# Substitutions in a minibinder against MxaD

The target is the MxaD protein.

Target sequence: MLNRLTAGWWPRLLTVLALGALVAWPAQAHGPTRQKVVETITIDAPAATVWARIKNFDALKDWHPAVATSPADKGNAEGSVRQVGLKGGGALVESLERYDDAAMRYSYRAKDGGALPVTNYTSTISVSGTGATATVEWRGAFYRAYPNNDPPPDKNDEAAVKAVTGVYQSGLANLKKLVEGK

Starting binder sequence: SEEEKKKEIKKMVKNMKKVGKEYFKDEKKYQAYVKKLEEYAKEGSIAGLIAHWFYSLAEQVKANQ

Predicted structure:
């Protein structure tokens, strides 16, 4: 009776603790930290005007300065797959998860980050505002590409955050330029 | 293969130089950008090339507004 209640080496409790530790493992010990990037820009134009530029899932090539091609096999239908070819080389394959034209928002994901040093990438882009000014918000959540401890510098958290930040900032800055006519 | 990777990196640097010429207005800054591309290429770091390229592009698009 005492060996069942005392701390330490309970044979049956060690078996249960081992299984319990195994169950707890996936949540705690070795996963990389989920990273988030949120970028916003204010554009001197009505929200509907801005949304018109970006609303089509396949229109990325028309406003993002790094994108050479961006066909989407089902247009704006949920489950549509966008094949993004980058001007600098490399590609991204992204699936449209949710599309809401009335809310001026869509979300998409990529399991494999392709050319970006990320994994399990999700993203939402949206337009809001009233009158003559709009805000575009582009947000992402992802993990670094190298999942284990001691990631190499080009596949660590900083590299992942820097790459996604670069994508969002360059795209939003160019969108502002295009819409405002600068 | 290793040879295919080297070929890919060479093509990426060439393309990133070409795109960069459209956005960099300061020749000294452009040369620094190219130098860093070549450093990542020497390291075989495709992820480093991509991150540097996107960040530099964002920096220049914002500076040109």
């Amino acid at each position: 009776m005492l060996n069942r209640l005392t701390a330490g080496w309970w044979p049956r409790l060690l078996t249960v603790l081992a299984l319990g530790a195994l169950v707890a493992w996936p949540a705690q010990a070795h996963g990389p930290t989920r990273q988030k990037v949120v970028e916003t820009i204010t554009i001197d134009a009505p929200a509907a005007t801005v949304w018109a530029r970006i609303k089509n899932f396949d229109a990325l090539k028309d406003w993002h300065p790094a994108v050479a091609t961006s066909p989407a096999d089902k247009g704006n239908a949920e489950g549509s797959v966008r094949q993004v070819g980058l001007k600098g080389g490399g590609a991204l394959v992204e699936s449209l998860e949710r599309y809401d034209d009335a809310a001026m928002r869509y979300s998409y994901r990529a399991k494999d980050g392709g050319a970006l040093p990320v994994t399990n990438y999700t993203s939402t882009i949206s337009v809001s505002g009233t009158g003559a000014t709009a805000t575009v918000e582009w947000r992402g959540a992802f993990y670094r590409a190298y999942p284990n401890n001691d990631p190499p510098p080009d596949k660590n958290d900083e590299a992942a955050v820097k790459a996604v930040t670069g994508v969002y900032q360059s795209g939003l800055a160019n969108l502002k330029k295009l819409v405002e006519g600068k | 293969s290793e040879e295919e990777k080297k070929k890919e990196i060479k093509k990426m640097v060439k393309n990133m130089k070409k795109v960069g010429k459209e956005y960099f207005k300061d020749e000294k800054k452009y040369q620094a950008y190219v130098k860093k591309l070549e450093e990542y290429a020497k390291e075989g770091s495709i992820a480093g090339l991509i991150a540097h390229w996107f960040y530099s592009l964002a920096e220049q698009v914002k500076a040109n507004q």

All structures and binding outcomes here are computed predictions, and none has been tested by experiment.

## Glutamate 43 to glutamine

The first mutant changes glutamate 43 to glutamine in the binder's second helix, where Glu43 has no stable contact with the target. The substitution is a predicted gain for binding over the starting design, and this mutant becomes the running best.

Gln43 makes no stable contact either. A negative charge is removed, but the contacts do not explain the gain.

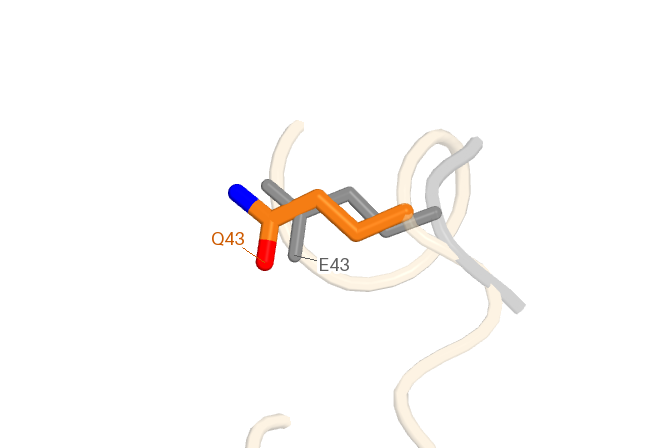
Glutamate 43 to glutamine, with the old side chain gray and the new one orange; target residues, blue in these close-ups, are too distant to appear here. Here and below, any dashes link polar atoms that lie close in one sampled model; only those that persist from model to model count as bonds in the text.

## Alanine 58 to leucine

Ala58, in the binder's third helix, rests against Gln169 and Ser170 of a target helix. Applied to this binder, alanine 58 to leucine is predicted to be strongly detrimental to binding.

Leu58 meets the same residues, but the hydrogen bond from binder Lys62 to target Gln169 disappears. The helices probably lie too close here to fit a leucine without disturbing its neighbors. Alanine stays.

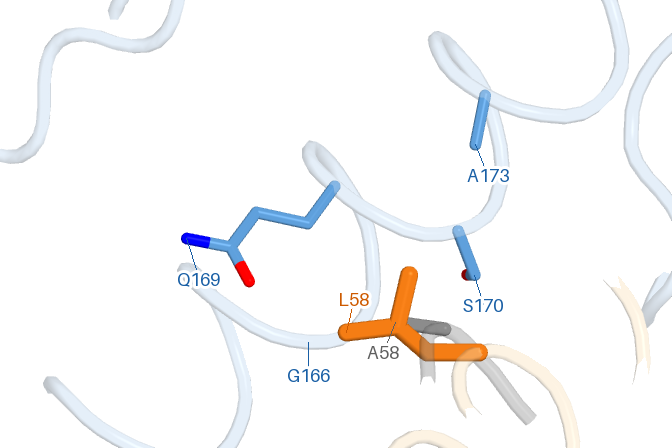
Alanine 58 to leucine, beside target Gly166, Gln169, Ser170 and Ala173.

## Valine 19 to isoleucine and tyrosine 55 to asparagine

This mutant combines valine 19 to isoleucine, in the first helix, with tyrosine 55 to asparagine, in the third. Val19 touches the target's loop residue Lys87, and Tyr55 lies against target Lys162. The binder with both substitutions is predicted to outbind the running best, so both carry forward.

Ile19 keeps the Lys87 contact, while Asn55 donates a hydrogen bond to the backbone of Lys162. A short amide suits an accessible backbone carbonyl, but the gain cannot be assigned to either substitution alone.

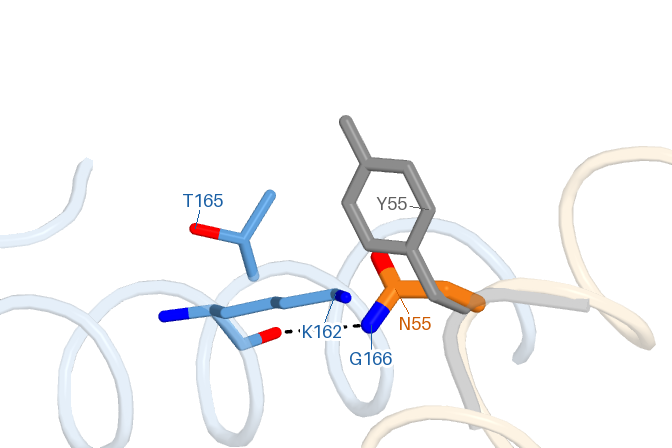
Tyrosine 55 to asparagine, with target Lys162, Thr165 and Gly166.

## Phenylalanine 54 to isoleucine

Binder Phe54 spans target His64, Ala66, Leu86, Gly166 and Val167. The predicted binding outcome for phenylalanine 54 to isoleucine, with the running best as the point of comparison, is a gain. Isoleucine is carried forward.

Ile54 retains only the contacts with Gly166 and Val167. A smaller hydrophobic side chain may let the two helices settle together more comfortably. Touching more residues does not necessarily mean fitting better.

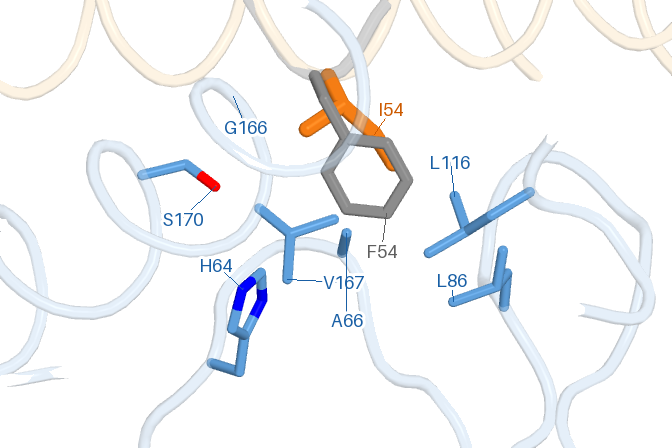
Phenylalanine 54 to isoleucine, among target His64, Ala66, Leu86, Leu116, Gly166, Val167 and Ser170.

## Lysine 62 to arginine

Lys62, late in the binder's third helix, hydrogen-bonds to target Gln169. With the running best as the baseline, lysine 62 to arginine leaves predicted affinity about level.

Arg62 preserves the bond and also leans on Gln169 and Ala173 of the target. Both side chains are long, positively charged donors, so they likely do the same job. Lysine is retained.

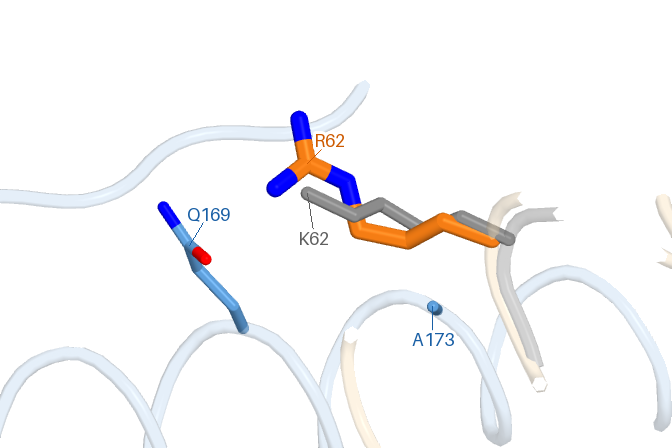
Lysine 62 to arginine, next to target Gln169 and Ala173.

## Alanine 58 to leucine and glutamine 65 to glutamate

Here alanine 58 to leucine is paired with glutamine 65 to glutamate. Ala58 sits against target Gln169 and Ser170, and Gln65, the binder's last residue, hydrogen-bonds to the backbone of target Ala173. The pair is a predicted loss for binding, and neither is kept.

Leu58 has the same partners as alanine, and the bond from binder Lys62 to Gln169 again vanishes. Glu65 moves against target Lys177, the backbones of binder Val61 and Asn64 bond to that lysine, and Val61 reaches target Pro65. These additions may partly offset crowding at position 58, since the loss is smaller than with leucine alone, although the running best has changed since then.

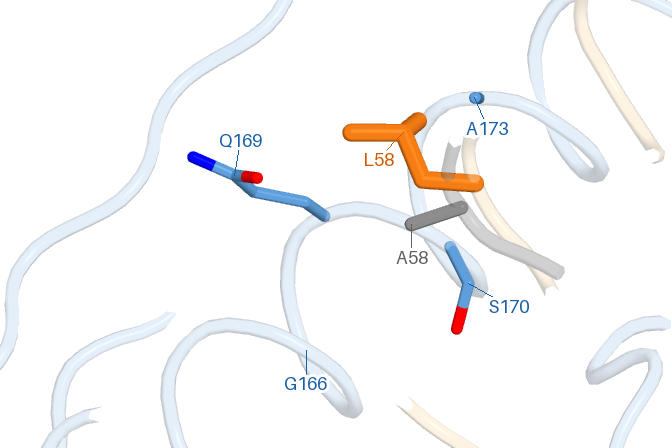
Alanine 58 to leucine in the double mutant, facing target Gly166, Gln169, Ser170 and Ala173.

## Alanine 47 to leucine and glutamine 65 to glutamate

Binder Ala47, early in the third helix, only grazes the target's loop residues Pro117 and Asp154, while Gln65 bonds to the backbone of target Ala173. Together, alanine 47 to leucine and glutamine 65 to glutamate are predicted to be neutral for binding.

Leu47 reaches target Ala115, Leu116, Pro117 and Lys155, and Glu65 trades its backbone bond for contact with target Lys176. There seems to be room at position 47, though opposing effects of the two substitutions could cancel. Neither is adopted.

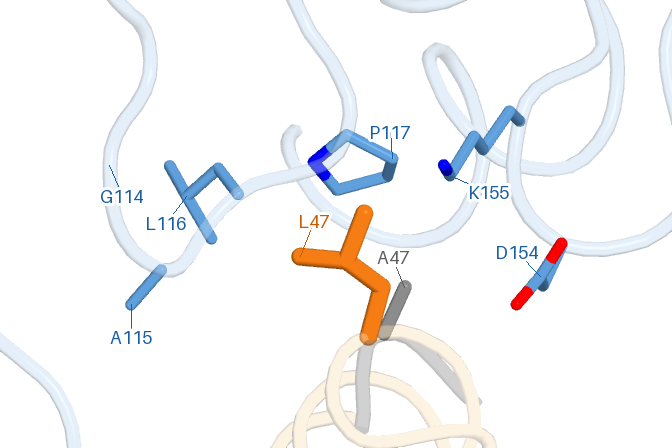
Alanine 47 to leucine, near target Ala115, Leu116, Pro117, Asp154 and Lys155.

## Asparagine 55 to phenylalanine

Binder Asn55 hydrogen-bonds to the backbone of target Lys162. The binder with asparagine 55 to phenylalanine roughly matches the running best in predicted binding.

The ring cannot make that bond, but it lies along target Lys162 and Thr165, and binder Ala58 gains contact with target Gly166. Nonpolar contact plausibly compensates, which suggests the bond is replaceable. Asparagine remains.

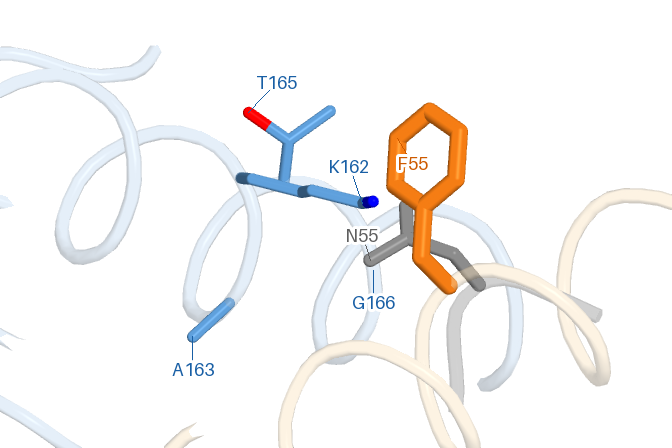
Asparagine 55 to phenylalanine, alongside target Lys162, Ala163, Thr165 and Gly166.

## Leucine 57 to methionine

Leu57, in the binder's third helix, touches Ala66 in a target loop. Against the running best, the predicted binding outcome for leucine 57 to methionine is a loss.

Met57 finds no lasting partner. Binder Asn55 also loses its bond to target Lys162, and binder Val61 its contact with target Asn174. Branched leucine probably braces the helix against the loop better than flexible methionine does, and it stays.

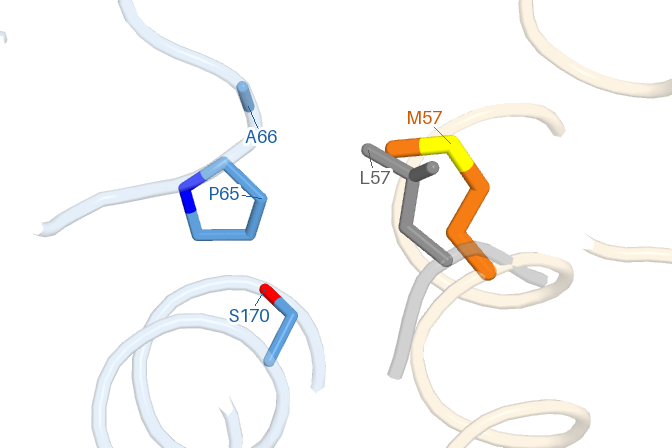
Leucine 57 to methionine, with target Pro65, Ala66 and Ser170.

## Valine 61 to tryptophan

Binder Val61 nestles against Ala173 and Asn174 on the target helix. Relative to the running best, valine 61 to tryptophan sharply lowers predicted affinity and is discarded.

Trp61 touches only Ala173. Binder Asn55 gains a bond to the backbone of target Gly166, but Leu57 leaves target Ala66 and Gln65 loses its bond to Ala173. The large indole ring likely fits poorly and displaces the surrounding side chains.

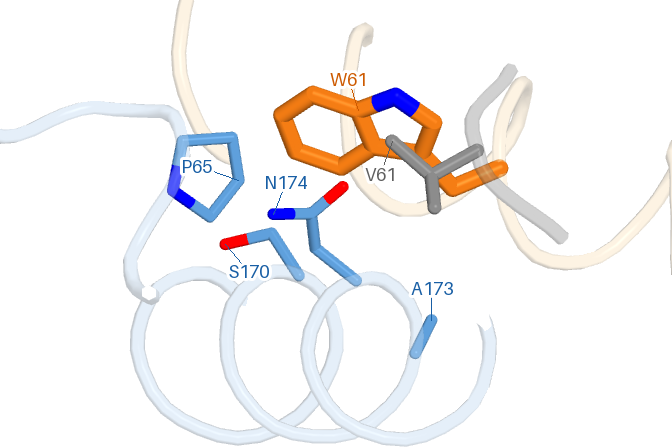
Valine 61 to tryptophan, beside target Pro65, Ser170, Ala173 and Asn174.

## Isoleucine 54 to leucine and valine 61 to isoleucine

This mutant makes two substitutions in the third helix, isoleucine 54 to leucine and valine 61 to isoleucine. Ile54 contacts target Gly166 and Val167, and Val61 contacts target Ala173 and Asn174. The combination is a predicted gain for binding and becomes the running best.

Leu54 keeps the same partners, while Ile61 extends its reach to target Pro65. Binder Ala51 gains contact with target Lys162, though binder Ser45 loses a hydrogen bond to target Asp154. Modest reshaping of hydrophobic side chains probably refines the fit, but their separate contributions are unknown.

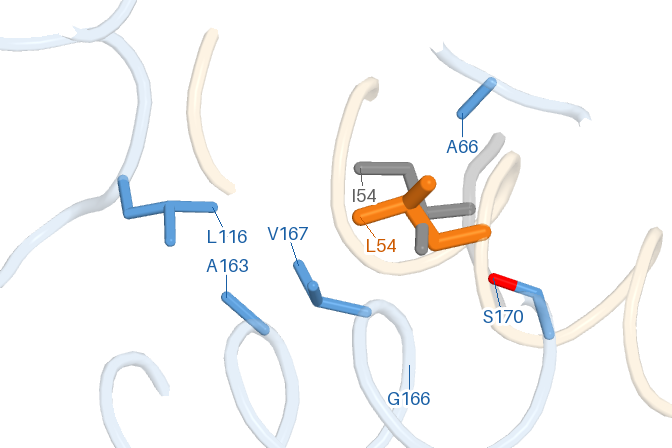
Isoleucine 54 to leucine, among target Ala66, Leu116, Ala163, Gly166, Val167 and Ser170.

## Methionine 16 to phenylalanine and asparagine 55 to histidine

Met16, in the binder's first helix, lies against target Gly88, and Asn55 bonds to the backbone of target Lys162. Applied together, methionine 16 to phenylalanine and asparagine 55 to histidine are predicted to be detrimental to binding. Both are dropped.

Phe16 still touches Gly88. His55 bonds to the backbones of target Lys162 and Gly166 and lies against both, as well as Thr165. However, binder Met12 loses target Gly89, and binder Lys62 loses its bond to target Gln169. Since position 55 tolerates a phenylalanine ring, bulk at 16 is a plausible cause, but neither substitution is tested alone.

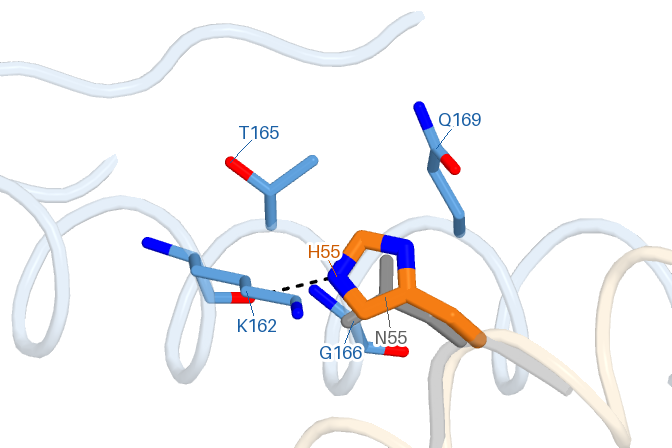
Asparagine 55 to histidine, with target Lys162, Thr165, Gly166 and Gln169.

## Isoleucine 19 to aspartate

Binder Ile19 rests on target Lys87. The binder with isoleucine 19 to aspartate is predicted to bind about as well as the running best.

Asp19 only brushes target Pro65 and Lys87, with no salt bridge evident despite the opposite charges. That such different chemistry is tolerated suggests this position contributes little. Isoleucine is kept.

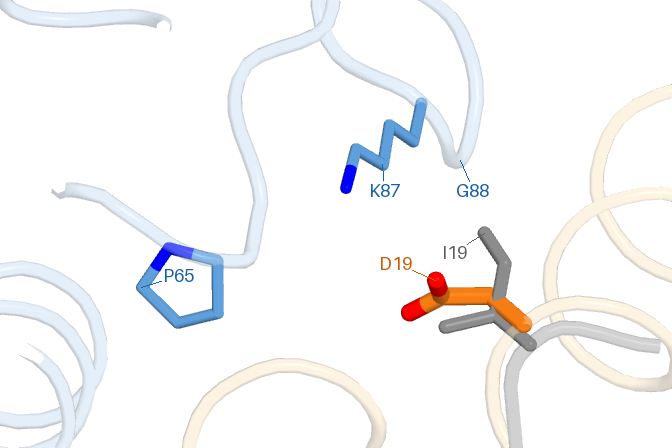
Isoleucine 19 to aspartate, near target Pro65, Lys87 and Gly88.

## Tryptophan 53 to isoleucine and leucine 54 to asparagine

Binder Trp53 covers target Ala66, Leu86, Lys87 and Gly88, and its neighbor Leu54 meets target Gly166 and Val167. Compared with the running best, the predicted binding outcome for tryptophan 53 to isoleucine with leucine 54 to asparagine is a large loss.

Ile53 has no stable target contact. Asn54 keeps leucine's partners and adds a hydrogen bond to target Ser170, but the binder shifts on the target, and its Asn55 and Lys62 lose their bonds. Removing a broad ring while putting a polar group in a nonpolar spot probably undermines the center of the interface. The blame cannot be divided, and neither substitution is kept.

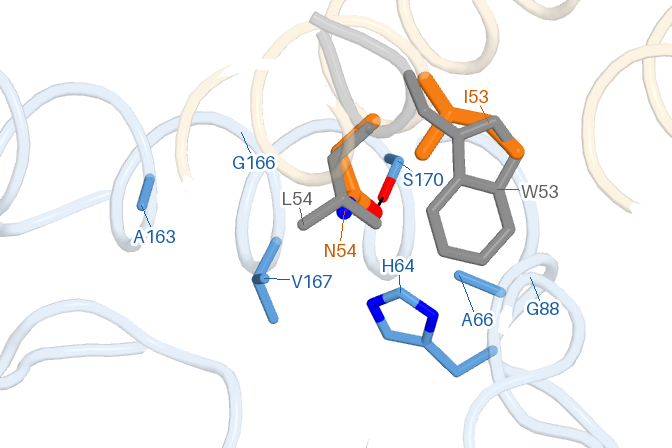
Tryptophan 53 to isoleucine and leucine 54 to asparagine, with target His64, Ala66, Gly88, Ala163, Gly166, Val167 and Ser170.

## Glutamine 65 to isoleucine

The binder's terminal Gln65 hydrogen-bonds to the backbone of target Ala173. Taking the running best as the baseline, glutamine 65 to isoleucine keeps predicted affinity essentially unchanged.

Ile65 gives up the bond and settles against target Ala173, Lys176 and Lys177. The chain end can probably adapt to either kind of contact. Glutamine stays.

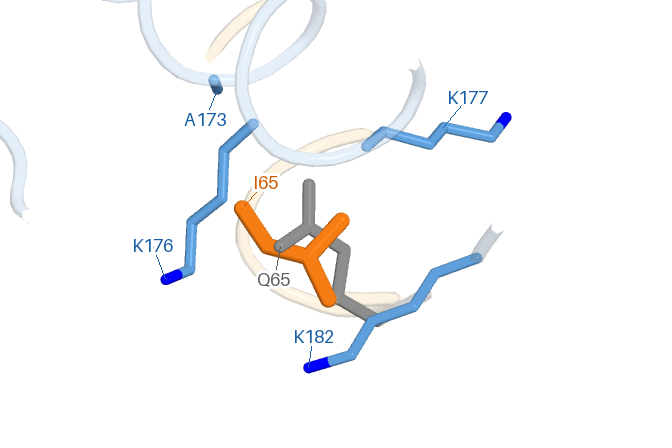
Glutamine 65 to isoleucine, beside target Ala173, Lys176, Lys177 and Lys182.

## Isoleucine 61 to histidine

Binder Ile61 bridges target Pro65, Ala173 and Asn174. Isoleucine 61 to histidine is a large predicted loss for binding and is not adopted.

His61 keeps Ala173 and Asn174 and hydrogen-bonds to the latter, but lets go of Pro65. Binder Ser45 regains contact and a hydrogen bond with target Asp154. As with tryptophan, a flat ring seems a poor match for a site that suits compact, branched side chains, and new bonds do not compensate.

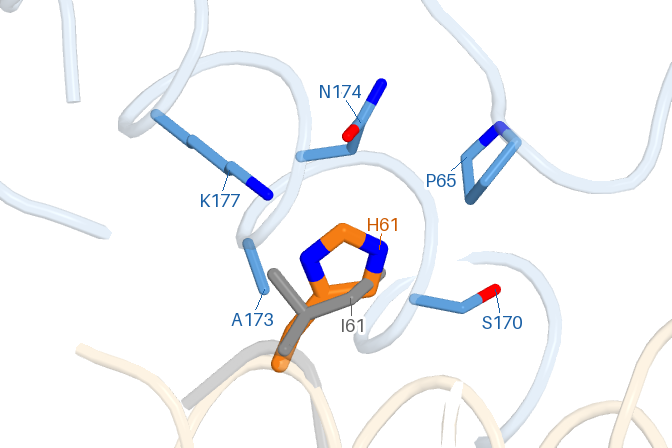
Isoleucine 61 to histidine, with target Pro65, Ser170, Ala173, Asn174 and Lys177.

## The final design and what MxaD wants

The overall best is the mutant that introduced Leu54 and Ile61, which also carries Ile19, Gln43 and Asn55. It is predicted to bind far better than the starting design, with a confidently modelled interface.

Final binder sequence: SEEEKKKEIKKMVKNMKKIGKEYFKDEKKYQAYVKKLEEYAKQGSIAGLIAHWLNSLAEQIKANQ

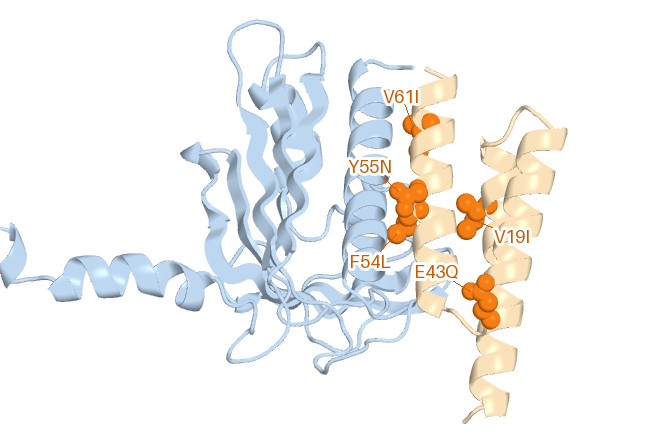
The final complex, with the target pale blue, the binder pale orange and side chains that differ from the start as orange spheres.

The predictions favor a binder whose third helix lies closely along the target helix from Lys162 to Asn174, while its first helix meets target Lys87 to Gly89. In the center, they favor medium-sized aliphatic side chains: leucine or isoleucine at binder position 54 against target Gly166 and Val167, leucine at 57 against Ala66, and isoleucine or valine at 61 against Ala173 and Asn174. Position 58 appears to need a small residue such as alanine. Binder Trp53 is worth keeping over target Ala66 and Leu86 to Gly88, although it was never changed alone.

The edges are more forgiving. Binder position 55 accepts asparagine or phenylalanine, 62 accepts lysine or arginine as a donor to target Gln169, and 19 and 65 take polar or nonpolar residues. Glutamine is favored over glutamate at 43, for reasons the contacts do not show.

The predictions disfavor added bulk at 58, rings at 61, methionine at 57, and shrinking 53 while making 54 polar. The pairing of phenylalanine at 16 with histidine at 55 also fares poorly. Across these mutants, a snug fit in the center counts for more in predicted binding than extra contacts or hydrogen bonds.